Student: What are the two sequences?

Tutor: The target is an Hpt domain-containing protein from Vibrio, possibly just one domain of it: MIDIAQLEEMFEGDKELIQALFMAYLDDNSQAESKVQENVTNKNFEQLFFISHTLYGTLFNLCEFDITPNLKQLEEAARDGELSSTEDLTKVLTELPKIEQQMQAYIS

The starting design is a 64-residue minibinder: DEEVTEEEVEEFERELEELAAEEEPSSAAYQRYASFLIWLFRLRGRPSLRRRFYRVLRRNFLAQ

Student: Where do they meet?

Tutor: On a mostly helical target surface, with hydrophobic Phe11, Leu17 and Leu21, acidic Glu12, Asp14 and Glu16, and a stretch from His53 to Leu62 beside Lys72 and Glu75. The binder presents its second and third helices. All structures and outcomes here come from prediction rather than experiment.

Student: What does R32E do, in the binder's second helix?

Tutor: It is predicted to be neutral. Arg32 lies against target Phe60 and Asn61 and hydrogen-bonds to Asn61, while Glu32 keeps no lasting contact. New hydrogen bonds, from binder Gln31 to target Lys72 and binder Trp39 to Asn61, may compensate. The starting design remains the running best.

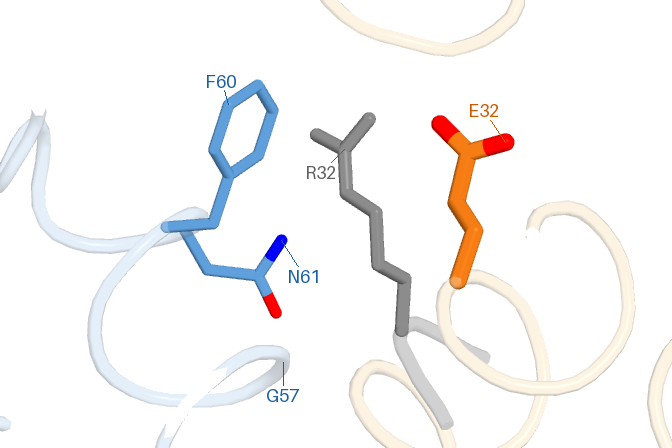
R32E beside target Gly57, Phe60 and Asn61, with the old side chain gray, the new one orange and target residues blue. The close-ups each come from a single predicted structure, whose polar contacts are dashed; the text counts only contacts that most of the models share.

Student: And A28D, in the same helix?

Tutor: The predicted effect is positive, and this design becomes the running best. Like alanine, Asp28 rests against target Tyr56, but it adds a salt bridge to target Lys72. That pairing probably outweighs repulsion from the target's nearby Glu75.

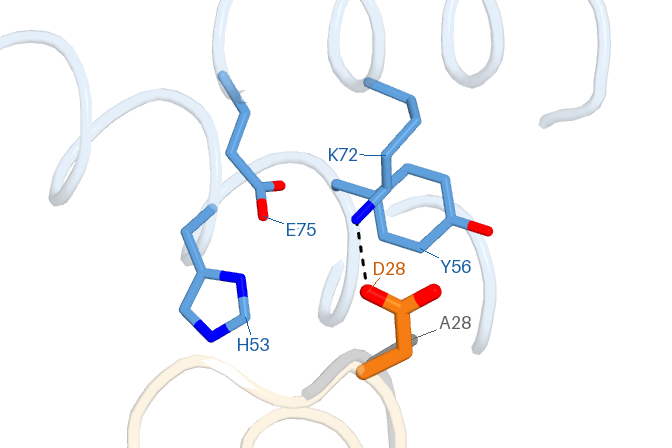
A28D with target His53, Tyr56, Lys72 and Glu75.

Student: What about L49W, in the third helix?

Tutor: That design is predicted to bind far more weakly. Leu49 sits against target Glu16 and Leu17, whereas tryptophan meets Ala20 instead. Binder Arg46 loses its salt bridge to Glu16, and binder Arg32 loosens its hold on target Asn61. The large ring seems to fit poorly, disturbing even distant contacts.

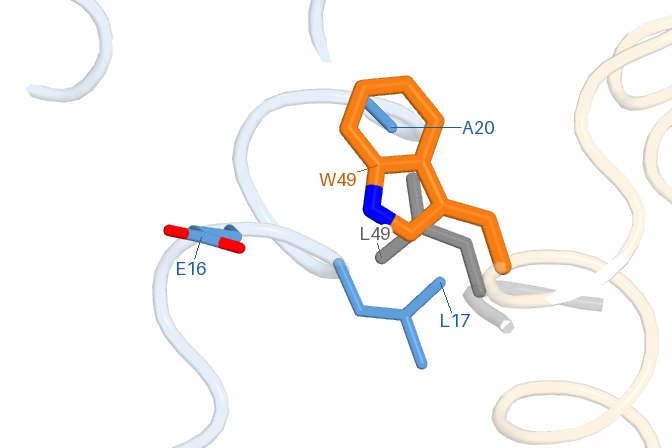
L49W with target Glu16, Leu17 and Ala20.

Student: How does Q31K fare, in the second helix?

Tutor: It is predicted to be deleterious. Gln31 touches target His53 and Thr54. Lysine keeps His53, hydrogen-bonds to it and forms a salt bridge with target Glu75, but leaves Thr54. The added bonds don't explain the result, though burying a long, charged side chain may be costly.

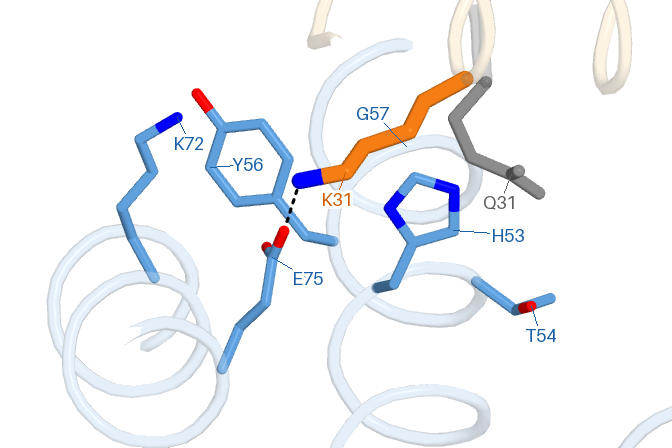
Q31K with target His53, Thr54, Tyr56, Gly57, Lys72 and Glu75.

Student: And R59F, late in the third helix?

Tutor: The prediction is essentially unchanged, so Arg59 stays. Its salt bridge to target Glu12 disappears, phenylalanine finds no stable partner, and binder Trp39 loses touch with target Thr58. That bridge appears dispensable, as exposed charge pairs often are.

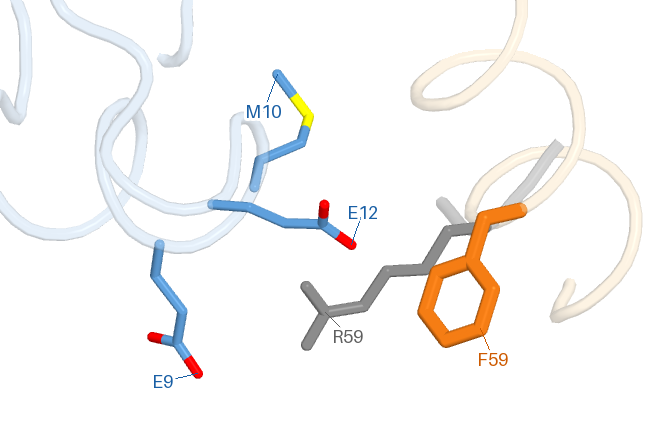
R59F with target Glu9, Met10 and Glu12.

Student: What happens with L43V, in the second helix?

Tutor: The predicted effect is strongly negative. Leu43 only grazes target Leu17, Ala20 and Leu21, and the shorter valine just brushes Ala20. Binder Asp28 also slips off target Tyr56, and binder Arg32 off Phe60. Leucine may help seat the helix, and valine's branching near the backbone suits helices less well.

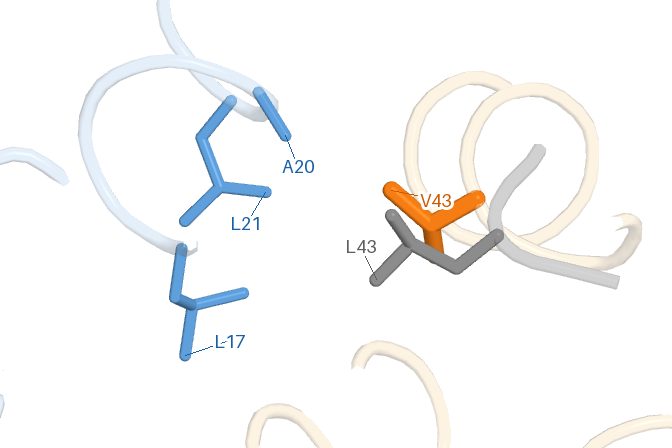
L43V with target Leu17, Ala20 and Leu21.

Student: What if binder Asp28 reverses charge, with D28R?

Tutor: Weaker binding is predicted. Arginine keeps the contact with target Tyr56, reaches His53 and pairs with Glu75, but now places a positive charge near Lys72. Binder Arg32 also loses contacts with target Phe60 and Asn61. A short acid paired with Lys72 seems to suit this spot better.

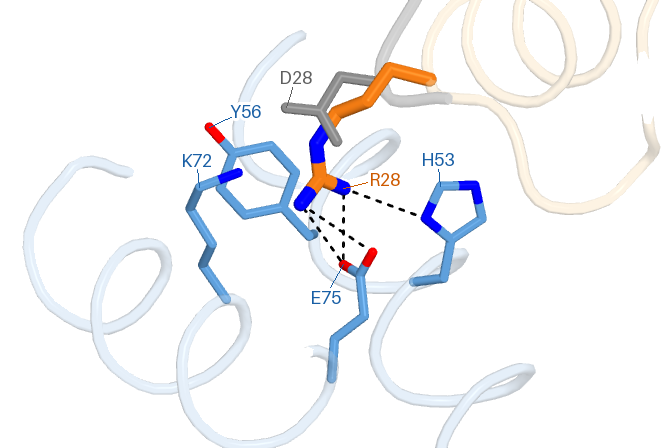
D28R with target His53, Tyr56, Lys72 and Glu75.

Student: And S27Y, in the loop before the second helix?

Tutor: This mutation is predicted to be deleterious. Serine only skims target His53. Tyrosine spreads over Phe49, His53, Glu75 and Arg79, hydrogen-bonding to all but Phe49. However, binder Pro25 loses its backbone hydrogen bond to His53, so the ring may be displacing the loop. More contact need not mean a better fit.

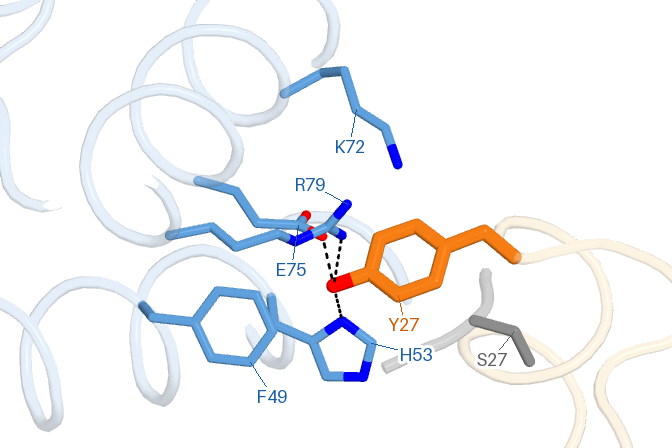
S27Y with target Phe49, His53, Lys72, Glu75 and Arg79.

Student: What does Q31A do?

Tutor: This design is predicted to bind much more tightly and becomes the running best, carrying Asp28 with it. Alanine keeps the contact with target His53 and gives up Thr54, while binder Ser35 now nestles against target Thr58 and hydrogen-bonds to it. A small, helix-favoring residue probably lets the helix settle closer than glutamine or lysine allows.

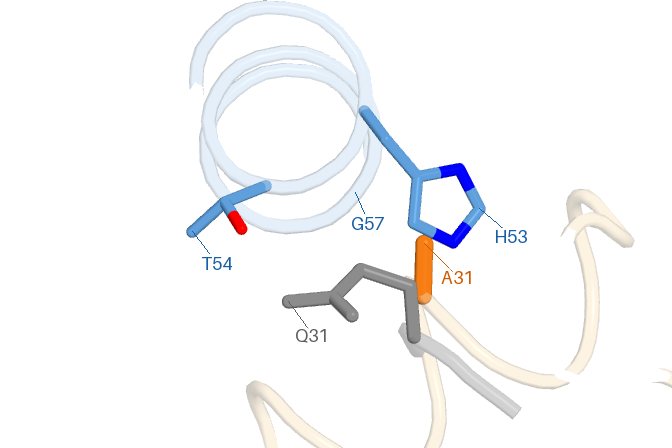
Q31A with target His53, Thr54 and Gly57.

Student: How does L43V behave with Ala31 in place?

Tutor: Its predicted effect is again negative, though less severe. Leucine's light touch on target Leu17, Ala20 and Leu21 gives way to no persistent contact, and binder Asp28 sits close to the like-charged target Glu75. Both backgrounds suggest that valine is too short or poorly shaped here.

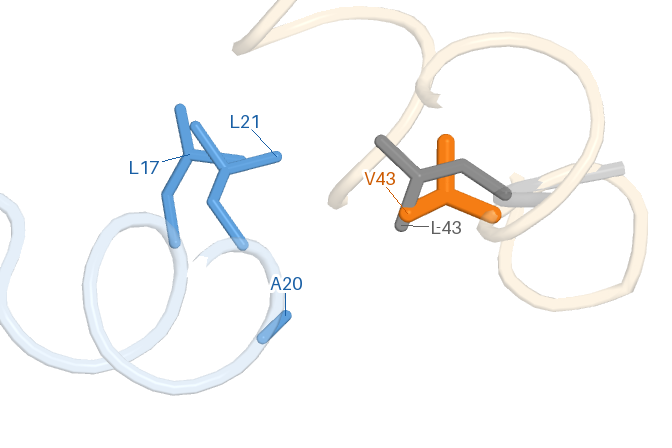
L43V in the Ala31 design, with target Leu17, Ala20 and Leu21.

Student: And R32E on this background?

Tutor: Now it is predicted to be deleterious. Glutamate retains the packing with target Phe60 and Asn61 and the backbone hydrogen bond, but loses arginine's other bond to Asn61. Hydrogen bonds from binder Asp28 to target Tyr56 and binder Ser35 to target Thr58 also go, with Ser35 turning to Asn61. Since Glu32 lost more contact earlier without penalty, its effect seems to depend on the surrounding residues.

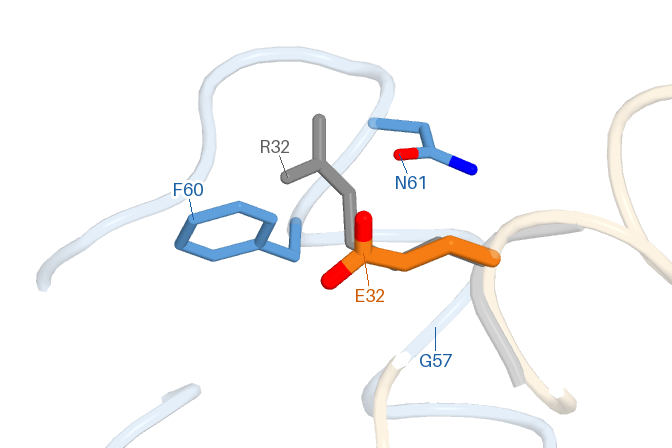
R32E in the Ala31 design, with target Gly57, Phe60 and Asn61.

Student: What about F53L, in the third helix?

Tutor: It comes out neutral in the prediction and is not kept. Binder Phe53 covers target Phe11, Leu17 and Leu21, while leucine reaches only Leu17, and binder Trp39 leaves target Thr58. A smaller hydrophobic residue is apparently tolerated, though the contacts don't show why.

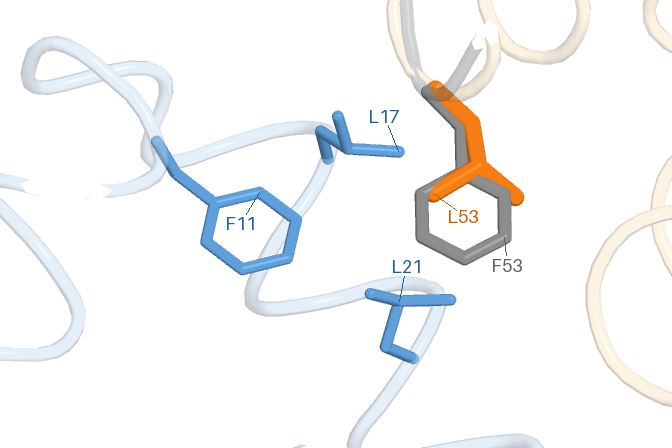
F53L with target Phe11, Leu17 and Leu21.

Student: And L57I, further along that helix?

Tutor: The design is predicted to bind more weakly. Neither side chain holds any lasting contact with the target, so the interface offers no explanation. Isoleucine's different branching might disturb the binder's own helix or core.

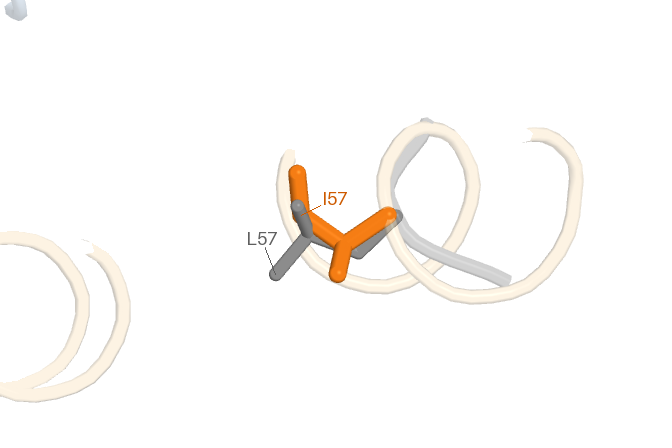
L57I, with no target residue near enough to be drawn.

Student: What does L49A do?

Tutor: The predicted effect is negative. Alanine gives up leucine's packing against target Glu16 and Leu17, leaving a faint touch on Leu17. The salt bridge between binder Arg46 and Glu16 disappears, as it does with tryptophan. Together, these mutations suggest that a medium-sized hydrophobic side chain holds this region in register.

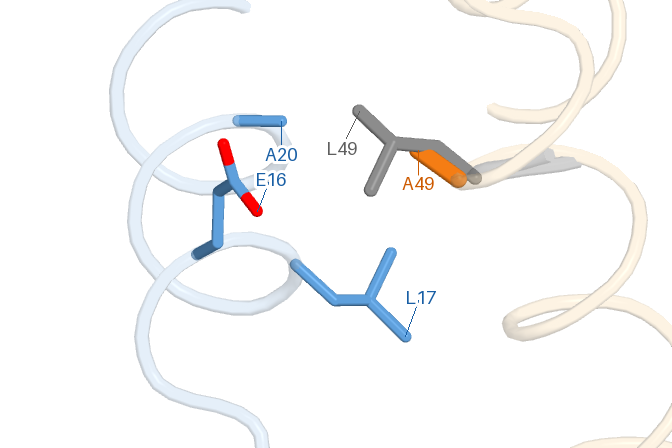
L49A with target Glu16, Leu17 and Ala20.

Student: How about Y30H, early in the second helix?

Tutor: It is predicted to make little difference, so Tyr30 remains. Tyrosine scarcely reaches target His53, whereas histidine hydrogen-bonds to it. The new bond may simply replace one to water.

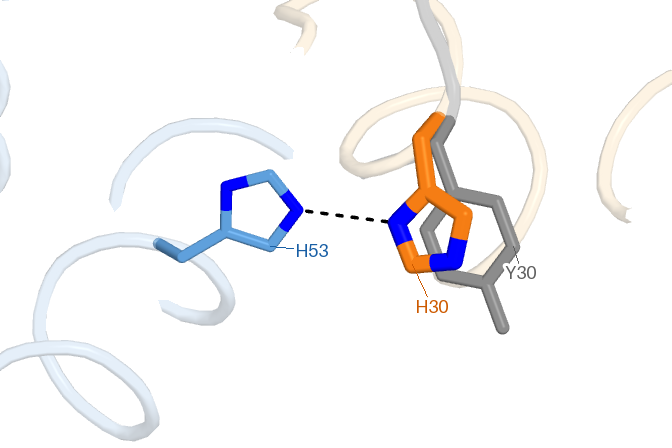
Y30H with target His53.

Student: And F36W, in the middle of that helix?

Tutor: This mutation is predicted to be neutral and is not carried forward. Both rings lie against target Asn61, and tryptophan adds a hydrogen bond to it. There seems to be room for either aromatic residue.

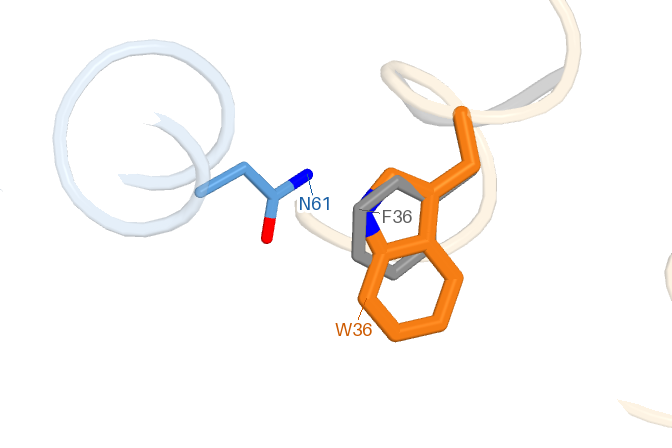
F36W with target Asn61.

Student: What about A63I, in the binder's tail?

Tutor: Predicted binding stays about the same, and so does the running best. Neither residue engages the target consistently, so the extra hydrophobic bulk presumably has nothing to work with. Far away, binder Asp28 lies near target Glu75, without evident cost.

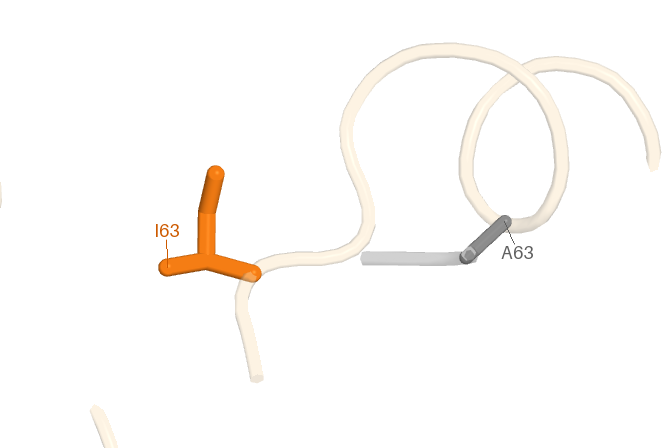
A63I, with the old binder laid onto the new pose and no target residue near enough to be drawn.

Student: What happens with L43Y?

Tutor: It is predicted to be strongly deleterious. Where leucine lightly meets target Leu17, Ala20 and Leu21, tyrosine presses against Ala20 and Leu21 and hydrogen-bonds to their backbone. Binder Ser35 loses its packing with target Thr58, so the ring may be wedging the helix outward. With valine also disfavored, this position seems to need leucine's size and shape.

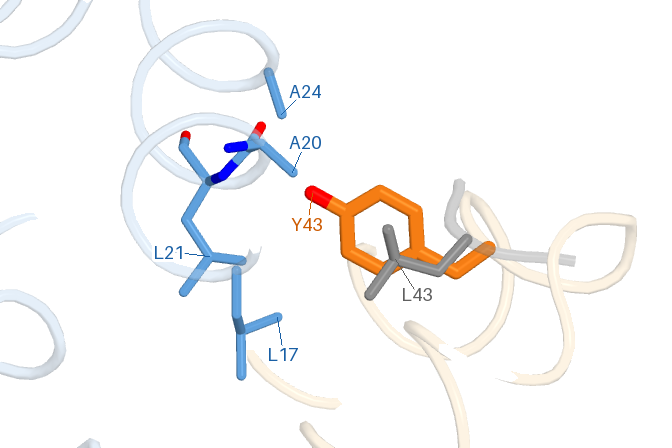
L43Y with target Leu17, Ala20, Leu21 and Ala24.

Student: And E24P, in the loop leading to the second helix?

Tutor: The predicted effect is neutral, and it is not kept. Neither residue makes a sustained contact with the target, and the loop apparently tolerates proline's rigidity.

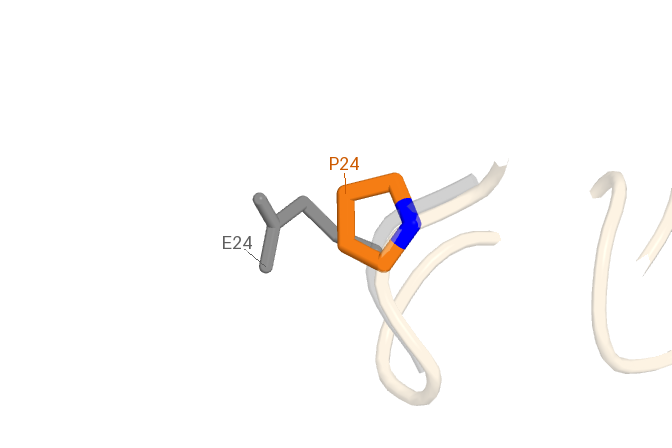
E24P, with no target residue near enough to be drawn.

Student: Which design is best overall?

Tutor: The one carrying A28D and Q31A. It is predicted to bind much more tightly than the start, with a confidently modelled interface: DEEVTEEEVEEFERELEELAAEEEPSSDAYARYASFLIWLFRLRGRPSLRRRFYRVLRRNFLAQ

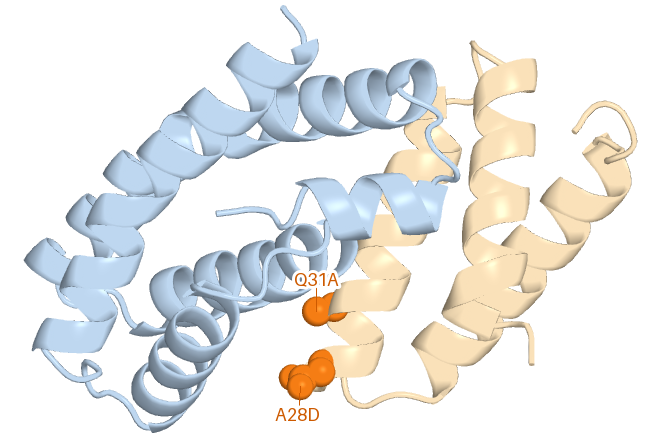
The whole final complex, with the target pale blue, the binder pale orange and side chains that differ from the start as orange spheres.

Student: So what does this target want from a binder?

Tutor: The predictions favor a closely seated second helix. That means a short acid at binder position 28, against target Tyr56 and Lys72, and a small residue at 31, against His53, with binder Ser35 meeting target Thr58. In that setting, binder Arg32 is preferred to glutamate beside target Phe60 and Asn61, while position 36 accepts phenylalanine or tryptophan.

The hydrophobic patch is covered by binder Trp39, over target Leu21 and Leu62, and by binder Leu49 and Phe53 around target Leu17. Leucine is favored at binder positions 43 and 49 over both the smaller and larger residues tried, and is tolerated at 53. Binder Arg42, Arg46, Arg52 and Arg59 pair with target Asp28, Glu16, Asp14 and Glu12, although Arg59 appears replaceable, and the roles of the other arginines and of Trp39 are inferred from contacts alone.

The predictions argue against long positive side chains at binder positions 28 and 31, bulky rings at 27, 43 and 49, and isoleucine at 57. Here they favor a snug fit over extra hydrogen bonds.